# Exploring a minibinder's interface with a bacterial oxidase-like protein

The target is a bacterial pyridoxamine 5'-phosphate oxidase N-terminal domain-containing protein.

Target sequence: MSALREKVLDYLMARHSMTIASHGEEGVWAATVFYVHDGFRLYFLSAPTTRHSRNIAHDGRIAITIQEDCADWPEIKGIQAEGRAVEVSGAEESRARELYGEKYPVVGKIAQAPAFIVKALAKVRWYRFDPESLYFIDNSAGFGRREAVECFNPP

Starting minibinder sequence: SDDDEALDRSPEDRREVRQLAMILATDVEDYLAEHPGNAEGREVVRAIEAADANEWDYKHAKRVFEAFDDFFDFLERKRGR

The predicted pose of the binder on its target:
Amino acid sequence: MSALREKVLDYLMARHSMTIASHGEEGVWAATVFYVHDGFRLYFLSAPTTRHSRNIAHDGRIAITIQEDCADWPEIKGIQAEGRAVEVSGAEESRARELYGEKYPVVGKIAQAPAFIVKALAKVRWYRFDPESLYFIDNSAGFGRREAVECFNPP
Amino acid sequence: SDDDEALDRSPEDRREVRQLAMILATDVEDYLAEHPGNAEGREVVRAIEAADANEWDYKHAKRVFEAFDDFFDFLERKRGR
Repeated sequence: MSALREKVLDYLMARHSMTIASHGEEGVWAATVFYVHDGFRLYFLSAPTTRHSRNIAHDGRIAITIQEDCADWPEIKGIQAEGRAVEVSGAEESRARELYGEKYPVVGKIAQAPAFIVKALAKVRWYRFDPESLYFIDNSAGFGRREAVECFNPP
Repeated sequence: SDDDEALDRSPEDRREVRQLAMILATDVEDYLAEHPGNAEGREVVRAIEAADANEWDYKHAKRVFEAFDDFFDFLERKRGR
């Protein structure tokens, strides 16, 4: 595993939310979701009736960004990626739930959760984002440093 | 009774329940950005504010997730049009 890949995976582990740019018949939309990662594959949950979820159902091509709030350009650090999102179910939903529970423990404990939490969570769906290209930006090493990351998760 | 397993447990359990609510709240905030007057979304926000003010005790946590359920039901009815 290259040093760049390892740095980016560490960054994904440390961050919690991403912005999704999606598109559909209603136009383009940007929305924030919480995610977990399995390699460079990202999982998130949302109601299927949100604008970004409806856009994804229409066309799974999306872009994402994960960035920090910073006061000066040498502090700019983050991820830009494009790829495809899809709703998942069954075994893959179970995997996503396990990963989510490691980062957000209450989600992993859903079988023990009160009925009112379980009922609300029954209304959301799980989504997987597969990056097709991913760039890591880290301006601490120089202006405009954007490095392409090998993000393919082999079969 | 079934309240014996209530989430009036450790502060850690309450923080985790709050974290889940914040995760789900992103869908509500996104909808309110387009529809700031939506009653169901505003009720979720009010319930969360009340829960924050009351340390996410069982009563207030329950209200938050009931408000989420109502909001998601509203979205499903709107999609069905």

All structures and binding outcomes here come from prediction, not measurement.

## Binder helix 4

The first design mutates the binder with F65A/F72Q. F65 rests against target F116 and I117, and F72 against target A47, K123 and V124. The pair is predicted to be strongly deleterious, so the starting design remains the current lead. The variant cannot be placed reliably on the target. Losing two large hydrophobic rings probably removes much of the packing, though their separate shares are unknown.

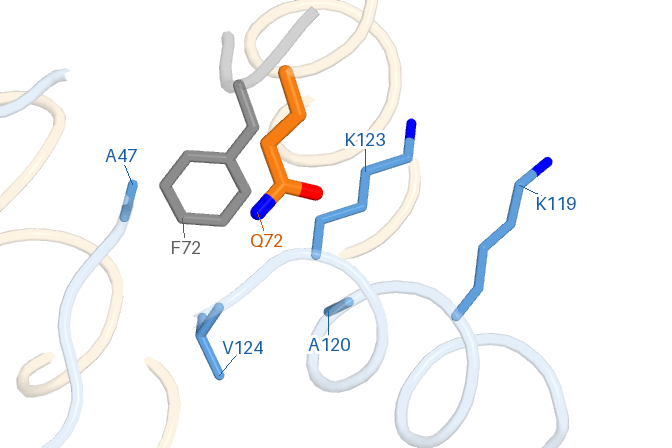
F72Q among target A47, K119, A120, K123 and V124, with the old side chain gray, the new one orange and target residues blue. The close-ups each come from a single predicted structure, whose polar contacts are dashed; the text counts only contacts that most of the models share.

R79Y replaces an arginine lying against target T49. This design outperforms the start by a wide margin in silico and becomes the current lead. Y79 keeps that contact and adds target R54, probably because an uncharged ring can lie beside an arginine without repelling it.

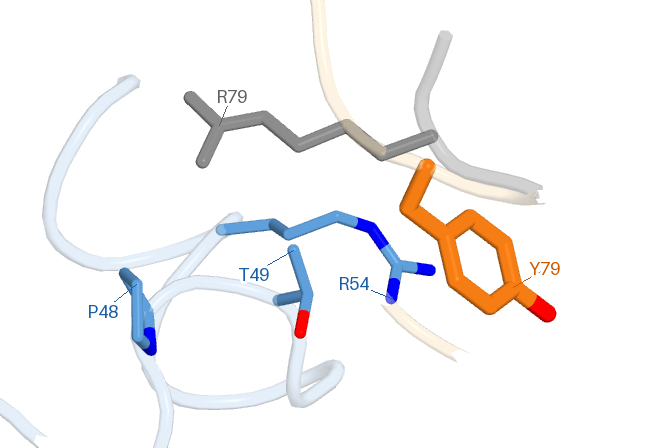
R79Y beside target P48, T49 and R54.

## Binder helix 2 and its neighbors

With Y79 in place, E34Q/K62R alters a glutamate that touches target W29 and forms a salt bridge with target R51, and a lysine resting on target F116. The result is predicted to be neutral, and neither mutation is kept. Both aromatic contacts survive. Q34 trades the salt bridge for a hydrogen bond but escapes the like charge of target E26, changes that may cancel.

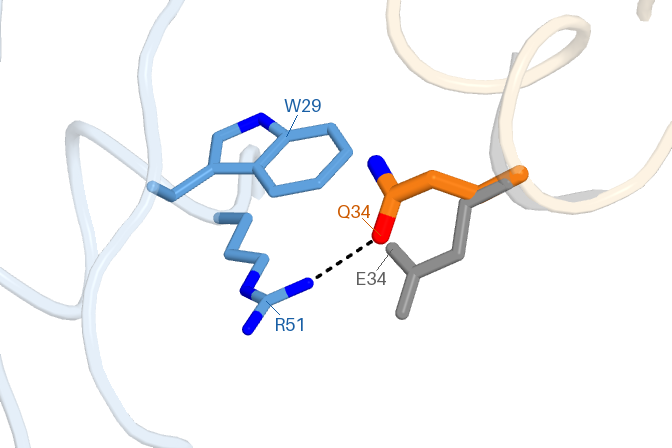
E34Q with target W29 and R51.

L20A shortens a leucine that contacts target V106 and L121. In silico it matches the current lead, which stays unchanged. A20 reaches only V106, while binder F65 picks up target A120, suggesting that bulk at position 20 is dispensable.

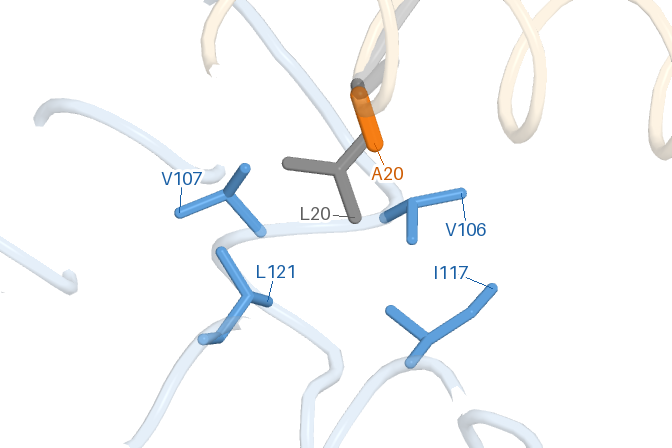
L20A near target V106, V107, I117 and L121.

Next comes I23M/D69E. I23 sits among target F34, L45, Y100 and Y104, and D69 forms salt bridges with target K119 and K123. Predicted to be neutral, the pair is set aside. M23 loses L45, and E69 touches both lysines but bridges only to K119. Each mutation preserves its position's basic chemistry, which may explain the tolerance.

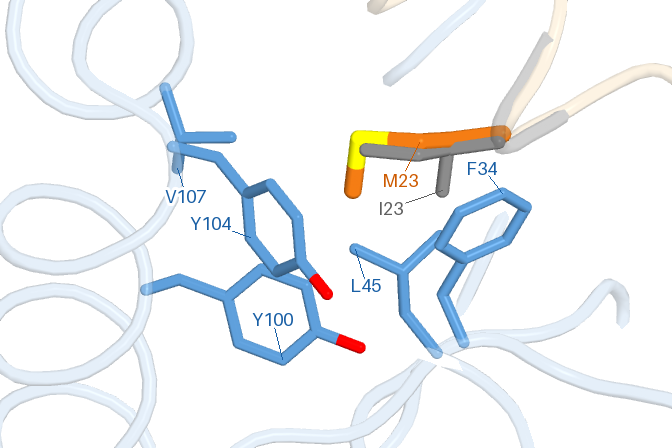
I23M among target F34, L45, Y100, Y104 and V107.

L7V/K62R changes a helix 1 leucine touching target P114 and the lysine on target F116. The design performs on a par with the current lead in silico and is not adopted. R62 retains its contact, whereas V7 makes no lasting one, so the leucine's contact appears to matter little.

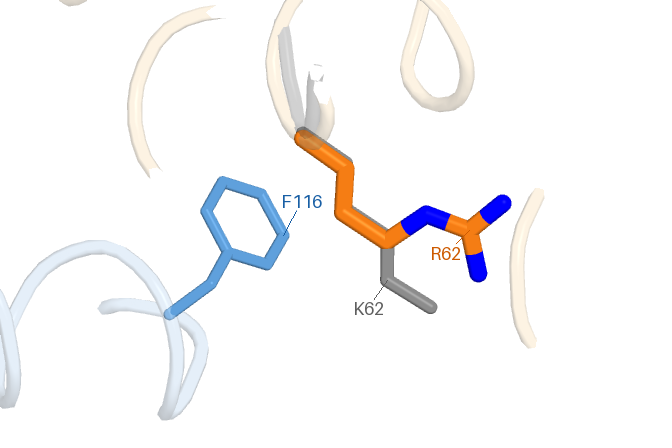
K62R beside target F116.

E34K/L75K replaces the glutamate paired with target R51 and a leucine that only grazes target A47, T49 and T50. It underperforms badly in silico and is dropped. K75 hydrogen-bonds to the T49 backbone, but K34 puts positive charge beside R51. Binder L24 also loses target L121, and binder D27 its hydrogen bond to target S46. Repulsion is a plausible cause, although either mutation could contribute.

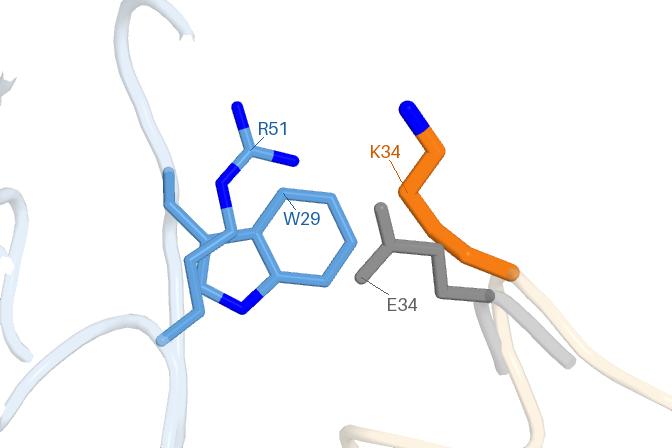
E34K with target W29 and R51.

V17L/I23Y enlarges a valine touching target I117 and the isoleucine in the hydrophobic patch around target F34. The combination is predicted to be deleterious and goes no further. L17 keeps its partner, while Y23 exchanges target L45 and Y100 for V106 and V107, and binder Q19 loses target Y104. Tyrosine may fit this patch poorly, but its effect is not isolated.

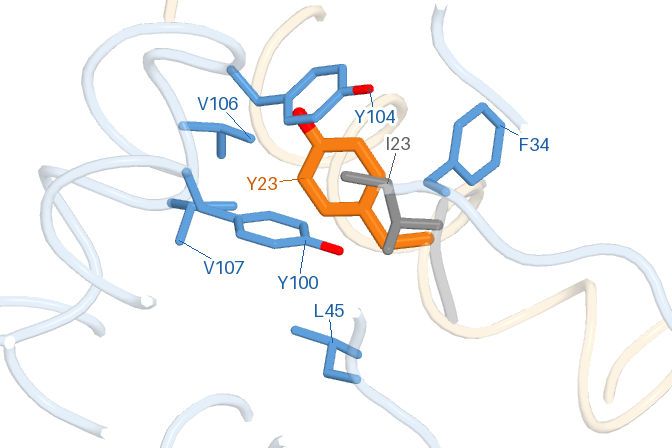
I23Y among target F34, L45, Y100, Y104, V106 and V107.

## Around target T49 and along binder helix 2

In E16I/Y79R, the outgoing glutamate touches target P105 and V106 and pairs with target K109, while the tyrosine lies against target T49 and R54. The design is predicted to be strongly deleterious, so the current lead stands. I16 retains only V106, and R79 sits near the like charge of R54. Undoing R79Y could explain much of the decline, leaving the cost of the lost salt bridge uncertain.

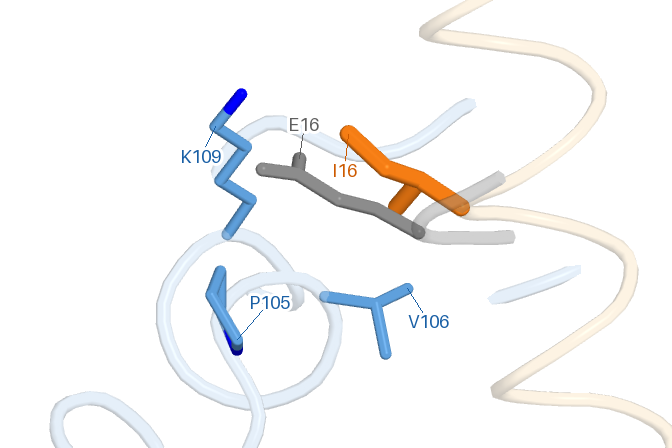
E16I near target P105, V106 and K109.

Y79D puts an acid in place of the same tyrosine beside target T49 and R54. It underperforms in silico, and Y79 stays. D79 touches only T49 and forms no salt bridge with R54. Aspartate is probably too short to exploit its complementary charge or replace the ring's packing.

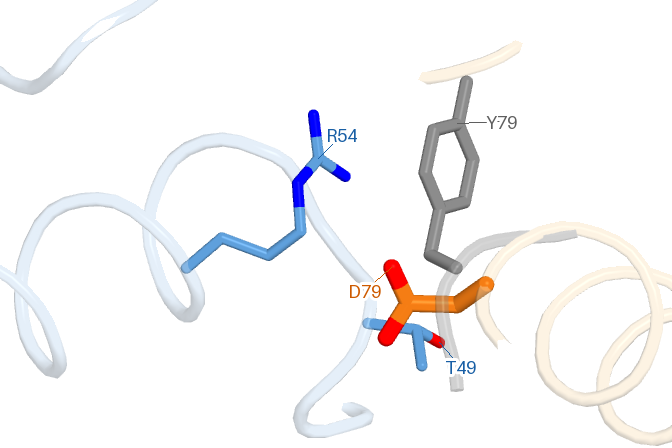
Y79D with target T49 and R54.

L24I/L75N changes two leucines, the first against target L121 and the second at the fringe of target A47, T49 and T50. This design heavily underperforms the current lead in silico and is discarded. N75 hydrogen-bonds to T49, but I24 merely brushes target L45 and L121, and binder E16, Q19 and T26 lose interactions. Branching close to the backbone at position 24 may unsettle helix 2, though losing L75 could also matter.

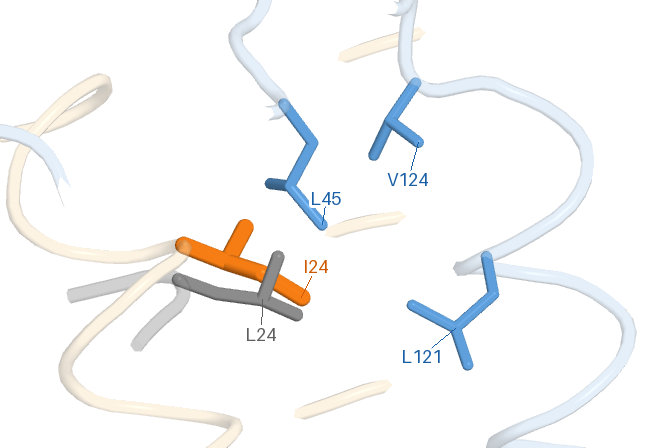
L24I near target L45, L121 and V124.

## The target surface from P105 to K123

D8E/K62R combines mutations at an aspartate with no persistent target contact and at the lysine on target F116. The predicted effect is neutral, and neither is carried forward. E8 still finds no partner and R62 stays on F116, consistent with an essentially unchanged interface.

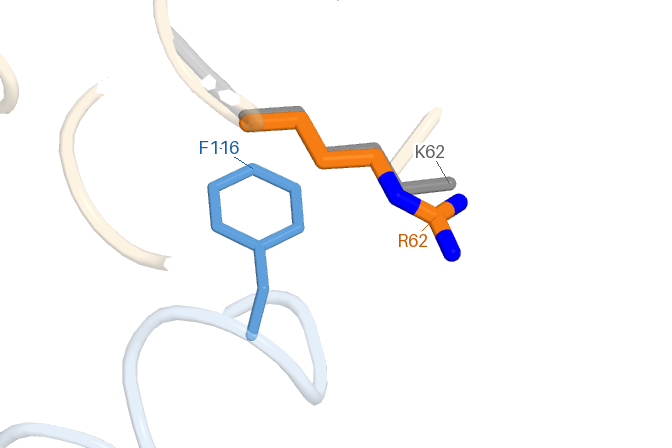
K62R next to target F116.

D8F/L20A replaces that same unengaged aspartate and the leucine touching target V106 and L121. The pair is predicted to be beneficial, making this design the current lead. F8 meets target F116, A20 keeps V106, and binder L24 gains target V124. Since L20A alone is neutral, the new aromatic contact is the likelier cause, although the mutations may cooperate.

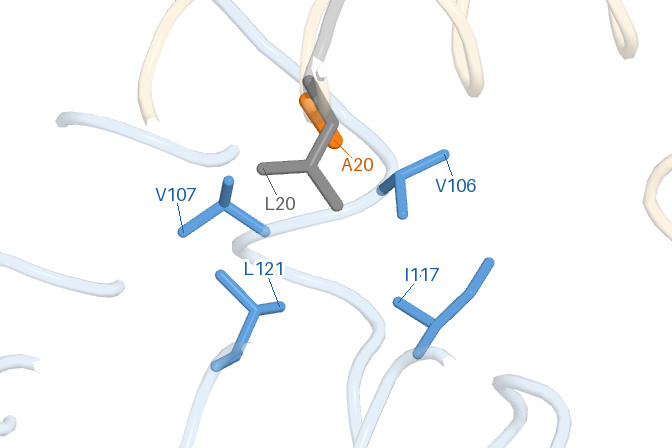
L20A among target V106, V107, I117 and L121.

Building on that, D13F/D69Q replaces two aspartates: D13 lacks a stable partner, and D69 pairs with target K119 and K123. The design outperforms the current lead in silico and takes its place. F13 settles against target P114. Q69 gives up the salt bridges but hydrogen-bonds to the backbone of target F116 and touches target K119 and A120. The ring against proline, the backbone hydrogen bond or both could account for the gain.

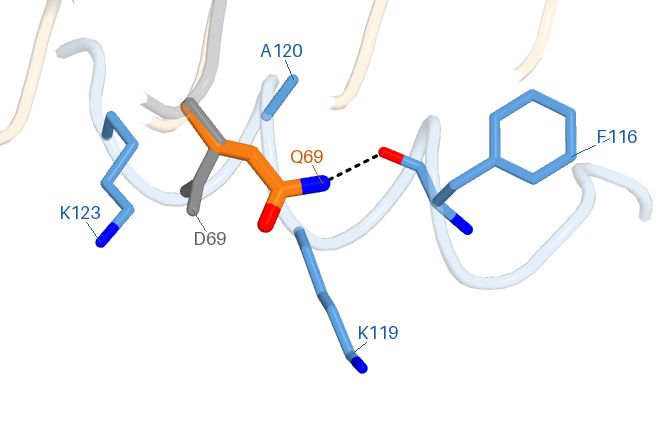
D69Q with target F116, K119, A120 and K123.

E16W/T26L changes a glutamate now touching only target P105 and a threonine on target F34. In silico the pair underperforms, and it is not retained. W16 reaches target V107, I110, A113 and I117, and L26 spans target T32, V33 and F34. However, binder A20, I23 and F72 lose target V106, Y104 and V124, respectively. The added bulk may gain its contacts at the expense of existing packing.

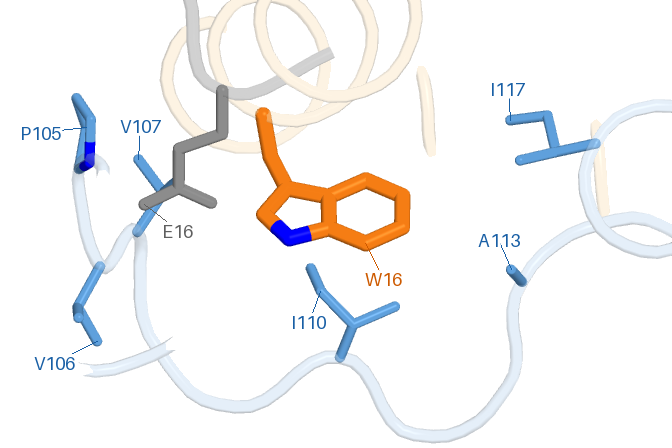
E16W among target P105, V106, V107, I110, A113 and I117.

L7M substitutes methionine for the leucine on target P114. The mutation is predicted to be neutral, so L7 remains. M7 makes the same contact, as might be expected of a similarly sized hydrophobic residue.

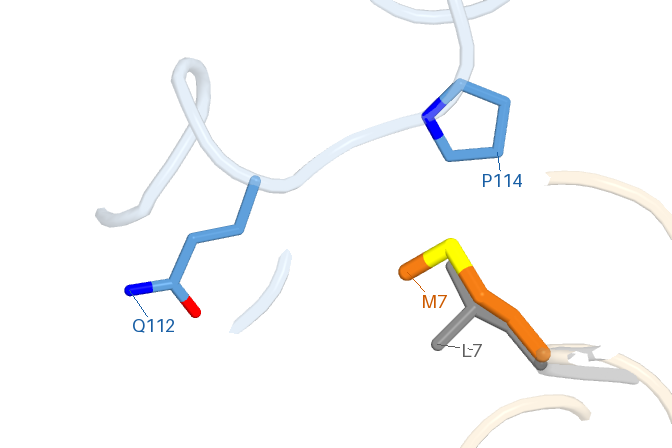
L7M near target Q112 and P114.

F65Y adds a hydroxyl to the ring nestled against target F116, I117 and A120. It is predicted to be strongly deleterious and is left out. No dependable bound arrangement emerges, so contacts cannot explain the result. A reasonable inference is that this snug, nonpolar site offers the hydroxyl neither room nor a hydrogen-bond partner.

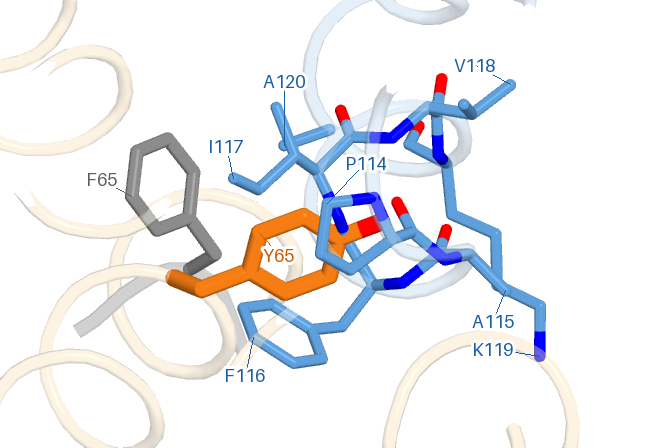
F65Y laid onto the current lead's pose, with target P114, A115, F116, I117, V118, K119 and A120.

## The whole interface

The best design overall carries D8F/D13F/L20A/D69Q/R79Y. It far outperforms the start in silico, and its interface is predicted with confidence.

Final sequence: SDDDEALFRSPEFRREVRQAAMILATDVEDYLAEHPGNAEGREVVRAIEAADANEWDYKHAKRVFEAFQDFFDFLERKYGR

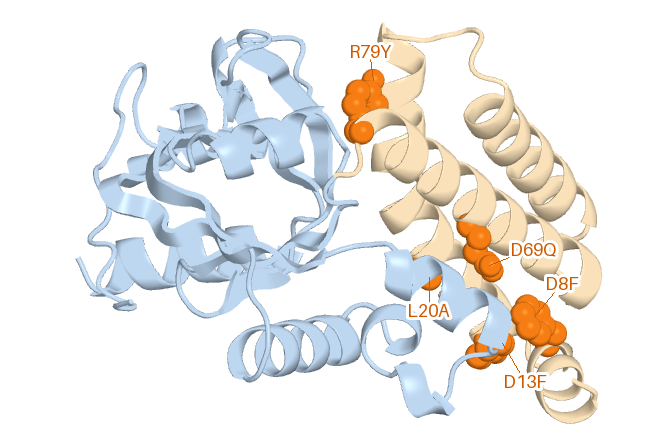
The final complex, with the target pale blue, the binder pale orange and side chains that differ from the start as orange spheres.

The predictions favor a binder that covers the target's hydrophobic stretch from P114 to V124. Binder position 65 calls for phenylalanine, and F72 is worth keeping, though it is never changed alone. Phenylalanines at 8 and 13 and glutamine at 69 all belong to beneficial pairs. Beside target R54, position 79 does better with uncharged, aromatic tyrosine than with arginine or aspartate.

Along binder helix 2, the favored designs keep aliphatic I23 and L24, with D27 and D30 supplying hydrogen bonds and E34 facing target R51. Methionine at 23, glutamine at 34, alanine at 20 and conservative changes at 7 and 62 appear tolerated.

The predictions argue against a hydroxyl at 65 and against removing the rings at 65 and 72 together. More tentatively, because the evidence comes from paired mutations, they disfavor positive charge at 34, tyrosine at 23, isoleucine at 24, polar residues at 75 and bulky hydrophobic residues at 16 and 26.